Client: Which surface of the target does this binder cover?

Consultant: It covers an exposed strand edge and the neighbouring helices of an ATP-binding protein from Actinomycetes.

Client: Here is the target sequence: MVRREAAARVEQELSLGRHRPSLSEVRRWARVQLAAEPPECVDDVLLVVNELVSNAYRYTADPSRLRLASTRDGIRVEVVHDARTRQVARHSTASPRKGGGLMLVARLADRWGVDRRHGGTTVWADIPRAS

And here is the starting 94-residue minibinder: MSVVVWNRKDGVFEITITNDKGRVLFRIKGESKDLDEILYAIYREIMESSGDEEIERRLKDLARRLIEKAKSSPSGIKIFAVAEIEEEEEEEEE

The predicted pose of the binder on its target:
């Protein structure tokens, strides 16, 4: 058991596995976590969350987690697929036009990317808090 | 392996791909009006791959296809720089 002292609540996590929540449920959870943030930032984060989780649902059967972390500069959104999660197993090319949400992510995020290490994959985006 | 996408304010996108040791394998620069198609293609290759060698192979093939598409289309995707850094990070890319 690793102990994190007082500041451990910067990061909030939602399981996306077995009982895959609907996009509406995901957005509702995210809004609660962002209650203290500026409304325009919340709107941007919700749009990014919607697109990243939707893409993850489309490309894997069971993405592991959605993570939101407050940083000094904004909000970090992460969709995490652990190495023990079912791998992306299929040719998910049925809706190429639906991938258009990545342009929205690119417009709202300062940077976004994909880290793939030890078989696990994290799709992330950094959303600026102000202006 | 990491892929970082930076949408610059001047309308240029920059995509940097590095291996697990932090070495840059590829850097792609292009105009942002074609960004959606390119980003989706990169995202798809990464998410559909099962291993690091497959990802690198698929991204090399994608880069080749993007270069060919840019040459054959007068108003298509504009890619004006592709750099590979295979050994020693001492070679300049300016």
């Amino acid at each position: 058991m690793v102990r994190r002292e007082a500041a451990a609540r910067v990061e909030q996590e939602l399981s996306l596995g077995r009982h895959r929540p609907s996009l509406s449920e995901v957005r509702r959870w995210a809004r609660v976590q962002l209650a203290a943030e500026p409304p325009e930032c919340v709107d941007d984060v919700l749009l990014v969350v919607n697109e990243l989780v939707s893409n993850a649902y489309r490309y894997t059967a069971d993405p592991s987690r959605l993570r939101l972390a407050s940083t000094r500069d904004g909000i970090r959104v992460e969709v995490v697929h652990d190495a023990r999660t079912r791998q992306v197993a299929r040719h998910s090319t049925a809706s190429p036009r639906k991938g258009g949400g990545l342009m929205l992510v690119a417009r709202l995020a300062d940077r976004w990317g994909v880290d793939r290490r030890h078989g696990g994959t994290t799709v992330w985006a950094d959303i600026p808090r102000a202006s | 392996m990491s892929v970082v996408v930076w949408n610059r304010k001047d309308g240029v996108f920059e995509i940097t791909i590095t291996n697990d040791k932090g070495r840059v394998l590829f850097r792609i620069k292009g105009e942002s009006k074609d960004l959606d198609e390119i980003l989706y293609a990169i995202y798809r290759e990464i998410m559909e791959s099962s291993g690091d060698e497959e990802i690198e192979r698929r991204l090399k093939d994608l880069a080749r296809r993007l270069i060919e598409k840019a040459k054959s289309s007068p108003s298509g995707i504009k890619i004006f720089a592709v750099a590979e850094i295979e050994e020693e990070e001492e070679e300049e890319e300016e």

How do they fit together?

Consultant: The binder's first strand pairs with target W112, V114 and R116, while its first helix lies against target Y59, L102 and M103. All structures and outcomes here are computed, and none has been checked by experiment. Each candidate is compared with the template, the best design so far.

Client: What do V5->R and W6->V do in the first strand?

Consultant: Predicted affinity is lower. In the template, V5 pairs with and rests against target W112, and W6 meets target R111. The candidate cannot be placed reliably. An added positive charge near R111 may be unfavorable, but this pair cannot separate the swaps.

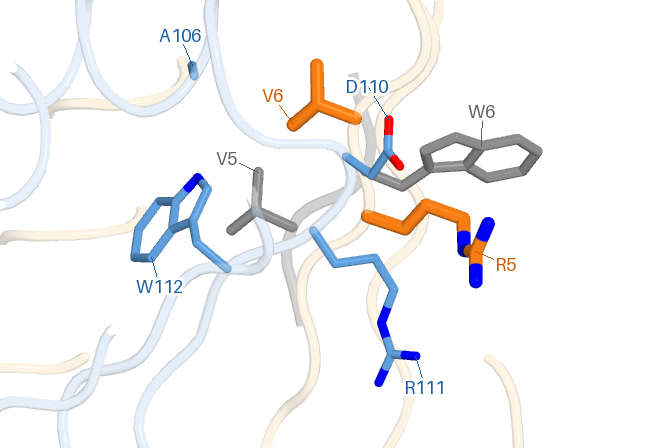
V5->R and W6->V near target R111 and W112, with old side chains gray, new ones orange and target residues blue. In every panel, a dashed line is a polar contact in that particular model; a bond that most other predictions lack is treated as absent in the text.

Client: And V5->F with Y43->L in the first helix?

Consultant: Predicted affinity is about the same. F5 keeps the backbone bond to target W112 and adds target G113. L43 only grazes the patch that tyrosine covers, formed by target N55, Y59, L102 and V123. A gain and a loss may cancel.

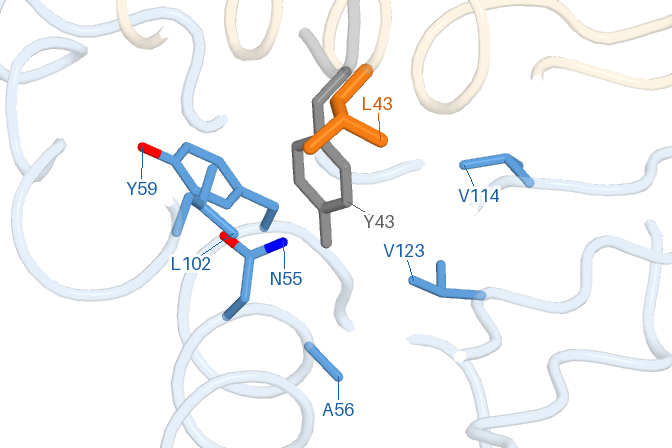
Y43->L beside target N55, Y59 and L102.

Client: What about N7->Y in the first strand and D52->Q in the second helix?

Consultant: The candidate is predicted to bind about as well. The larger tyrosine lies against target A106 and R107, where asparagine makes little contact, yet brings no evident benefit. Position 52 just brushes target R116 either way.

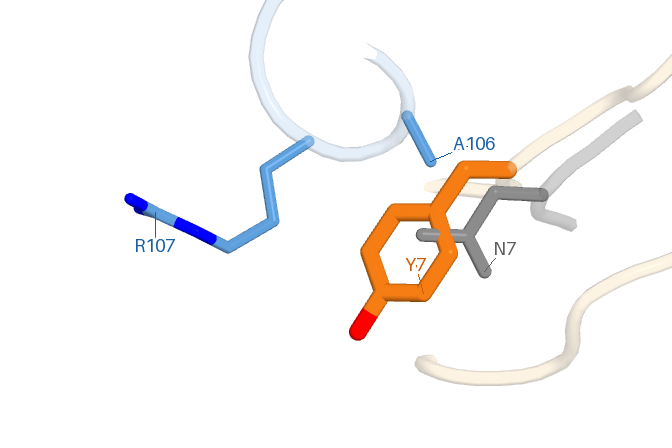
N7->Y beside target A106 and R107.

Client: How does Y43->F fare?

Consultant: It leaves predicted affinity essentially unchanged. Without its hydroxyl, the ring still meets target N55 and Y59 but loses L102 and V123. Binder D52 gains a salt bridge to target R116, which might compensate.

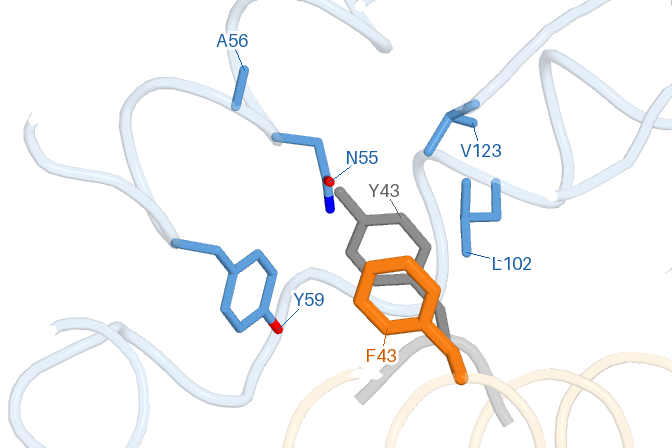
Y43->F among target N55, Y59, L102 and V123.

Client: Suppose the first helix takes L39->A and R44->M?

Consultant: Predicted binding holds steady. The short alanine keeps target W112 but loses L102, and methionine gives up arginine's faint touch on target Y59. The salt bridge from binder D52 appears here too, perhaps offsetting the lost packing.

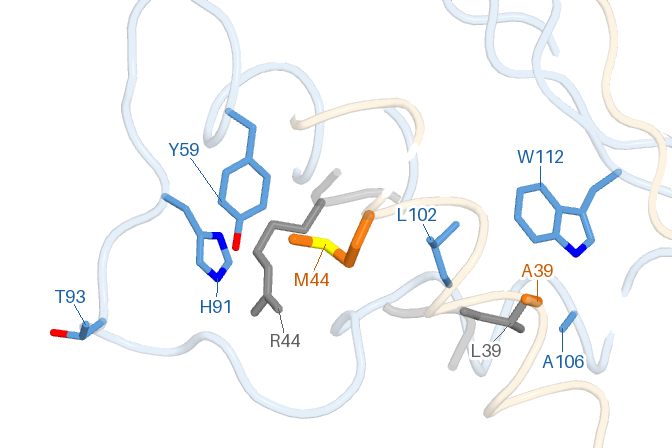
L39->A and R44->M with target Y59, L102 and W112.

Client: And a larger ring, Y43->W?

Consultant: There is no real change in predicted affinity. Tryptophan retains target Y59, L102 and V123 while losing N55, so this patch seems to accommodate different aromatic shapes in the present template.

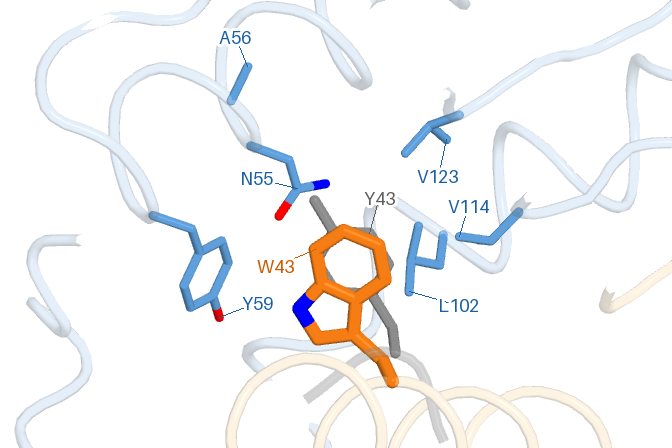
Y43->W against target Y59, L102 and V123.

Client: What happens a turn earlier, with Y40->M?

Consultant: Predicted affinity stays level. Tyrosine hydrogen-bonds to target Y59 and touches G99. Methionine loses both interactions but lies against target Y59 and L102, so nonpolar packing may substitute.

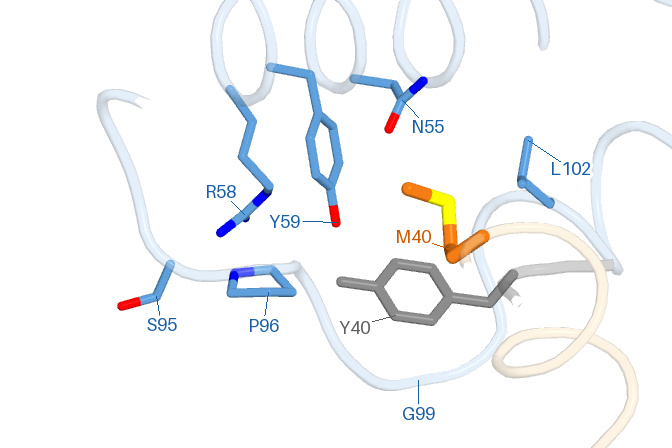
Y40->M near target Y59, G99 and L102.

Client: How about S2->N in the first strand with I55->K in the second helix?

Consultant: This candidate is predicted to bind worse. In the template, S2 hydrogen-bonds to target D115 and I55 leans on target R116. No dependable arrangement emerges after the swaps. Lysine might repel R116, though either swap could be responsible.

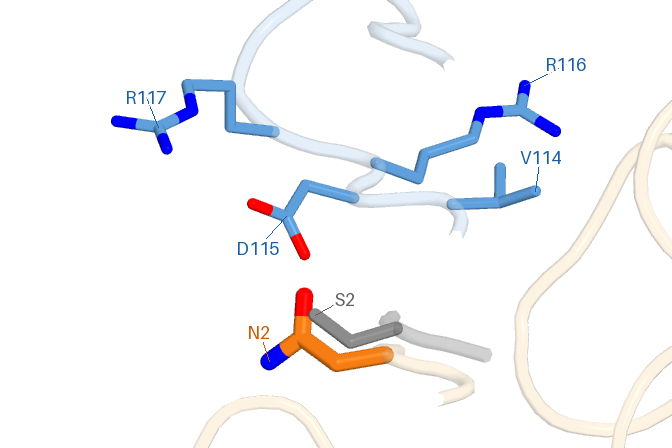
S2->N near target D115 and R116.

Client: What does M47->E do in the first helix?

Consultant: It lowers predicted affinity. Methionine contacts the nonpolar target V88, and a carboxylate may be costly to bury there. The candidate's placement is too uncertain to describe new contacts. The starting design is still the template.

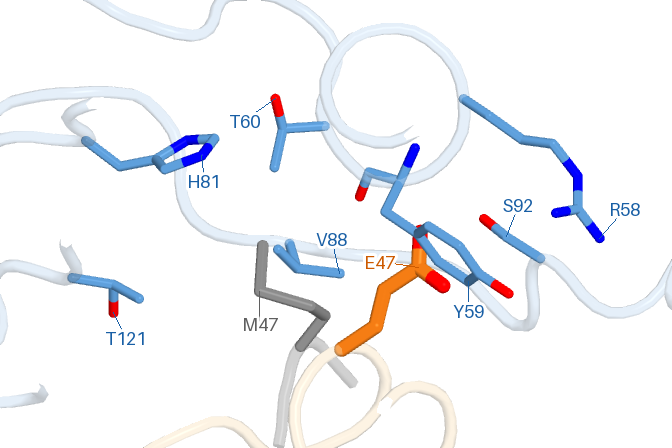
M47->E laid onto the earlier design's pose, near target Y59, H81 and V88.

Client: And W6->V by itself?

Consultant: Predicted affinity is higher, and this becomes the template. Valine still meets target R111, and its branched shape may suit the strand better. Binder L39 gains target A106 and binder Y40 gains target L102, though some other contacts disappear. This points to V5->R as the likelier problem in the first candidate.

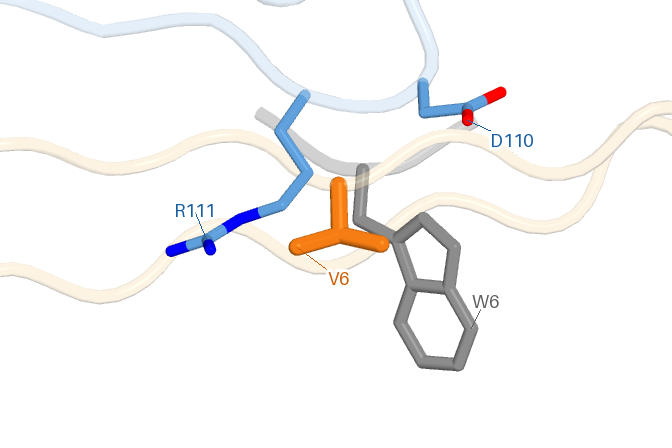
W6->V beside target D110 and R111.

Client: What follows from V4->L in the same strand?

Consultant: The design is predicted to bind worse, so the swap is dropped. Leucine keeps valine's contact with target W124 and adds R111. Those contacts do not explain the decline.

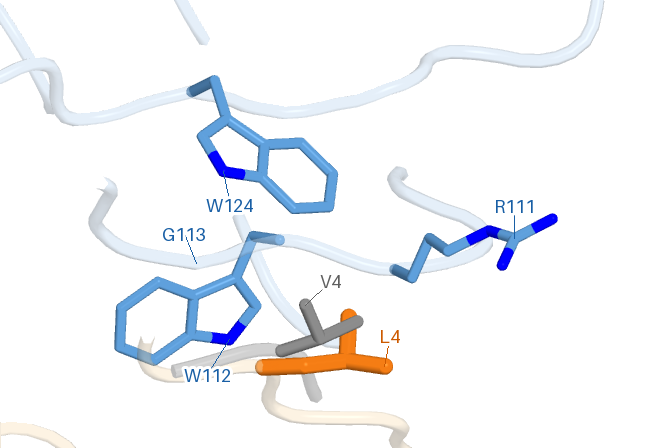
V4->L near target R111 and W124.

Client: What does Y43->F do on this template?

Consultant: Here predicted affinity is lower, so tyrosine stays. Phenylalanine keeps target Y59 and picks up V123 but loses N55 and L102. The same swap is neutral on the starting design, suggesting that its cost depends on how the rest of the binder sits.

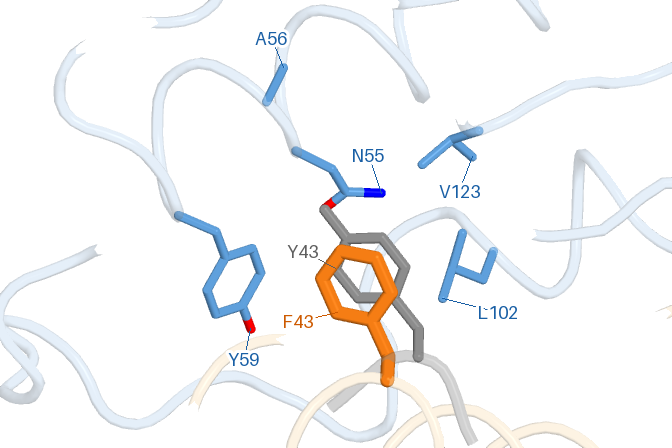
Y43->F with target N55, Y59, L102 and V123.

Client: And V3->S together with V4->L?

Consultant: Predicted affinity is much higher, and both swaps enter the template. The binder shifts, and its strand pairing slips by one residue. Backbone bonds to target R116, V114 and W112 now come from binder S2, L4 and V6 instead of M1, V3 and V5.

L4 nestles against target W112 and V114, binder V5 takes over target W124, and S3 makes only glancing contact. Since V4->L alone is unfavorable, serine may permit a register that suits leucine, but no candidate tests V3->S alone.

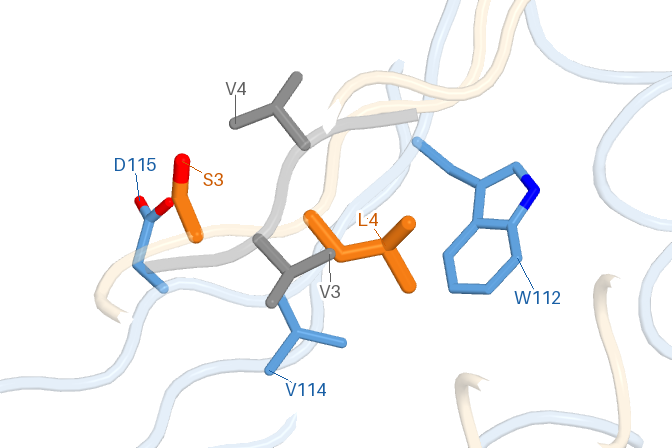
V3->S and V4->L near target W112, V114 and D115, with the old binder laid onto the new pose.

Client: What about E48->I in the first helix and S50->Y in the following loop?

Consultant: The pair is predicted to bind much like the template. Isoleucine keeps glutamate's contact with target Y59 but loses R90. Tyrosine settles against target Q87, which serine hardly reaches, while binder I46 loses its hold on target R116. Neither swap is kept.

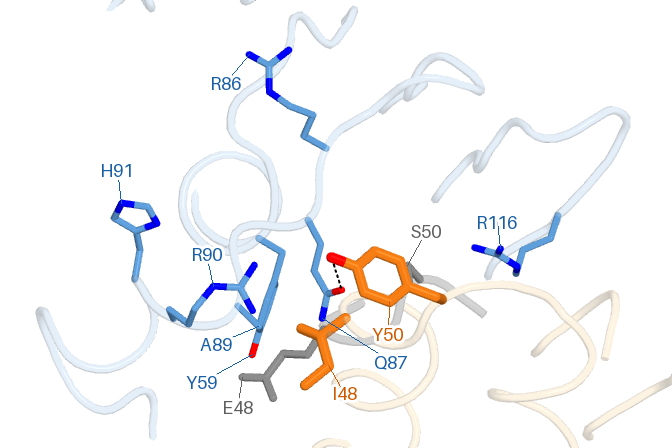
E48->I and S50->Y near target Y59, Q87 and R90.

Client: And E48->S alone?

Consultant: Predicted affinity is similar, and the template stands. The small serine gives up target Y59 and R90 and merely skims R116, suggesting that glutamate's contacts contribute little.

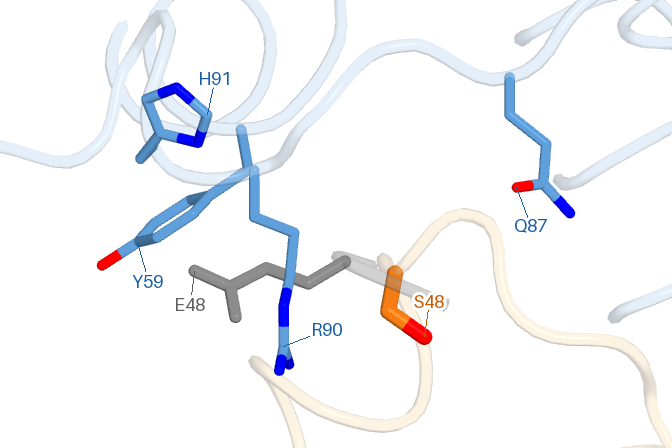
E48->S near target Y59 and R90.

Client: How does R8->Q fare in the first strand?

Consultant: It is predicted to bind far worse. Arginine hydrogen-bonds to the backbone of target R107, whereas glutamine only brushes target M103 and A106. Arginine's reach and charge probably suit the exposed carbonyls at that helix end, and it stays.

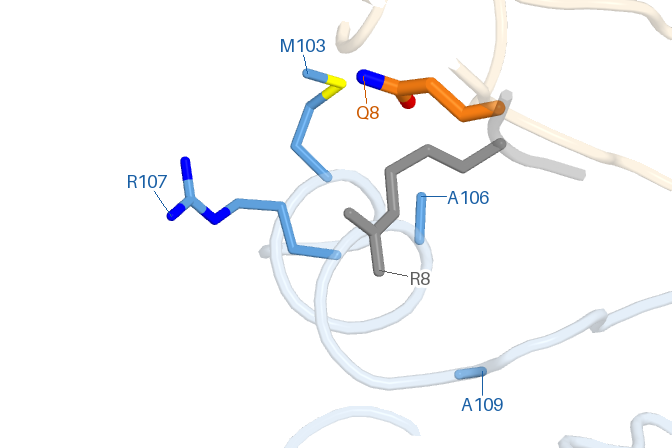
R8->Q near target M103, A106 and R107.

Client: And V6->H?

Consultant: Predicted affinity is far lower. Valine both pairs with target W112 and rests against it, while the histidine candidate has no trustworthy placement. A larger, polar ring may fit poorly there in the shifted register.

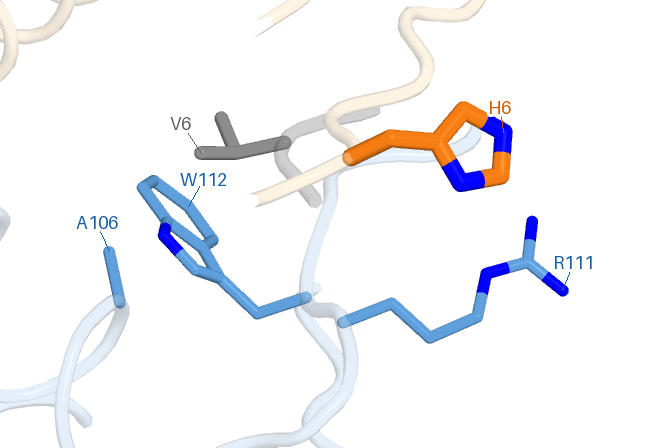
V6->H laid onto the earlier design's pose, near target A106, R111 and W112.

Client: Which design is best overall?

Consultant: The template carrying V3->S, V4->L and W6->V, which is predicted to bind far better than the start and has a confidently modelled interface. Its sequence is: MSSLVVNRKDGVFEITITNDKGRVLFRIKGESKDLDEILYAIYREIMESSGDEEIERRLKDLARRLIEKAKSSPSGIKIFAVAEIEEEEEEEEE

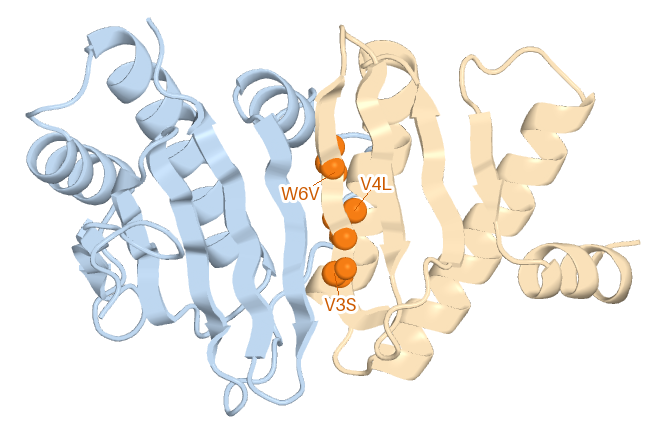
The final complex, with the target pale blue, the binder pale orange and the side chains changed by V3->S, V4->L and W6->V as orange spheres.

Client: So what does this target want from a binder?

Consultant: The predictions favor a strand whose positions 2, 4 and 6 pair with target R116, V114 and W112. That strand does best with serine at 3 alongside leucine at 4, a compact valine at 6, and arginine at 8 reaching the backbone of target R107.

On the binder's helix, they favor tyrosine at 43 against target N55, Y59 and L102, and nonpolar methionine over glutamate at 47. Binder positions 39, 40, 44, 48 and 50 appear more forgiving in the settings tried.

The swaps to avoid are M47->E, R8->Q and V6->H, probably V5->R, and the pairing of S2->N with I55->K. V4->L and Y43->F need judging in context, because their predicted effects change with the rest of the binder.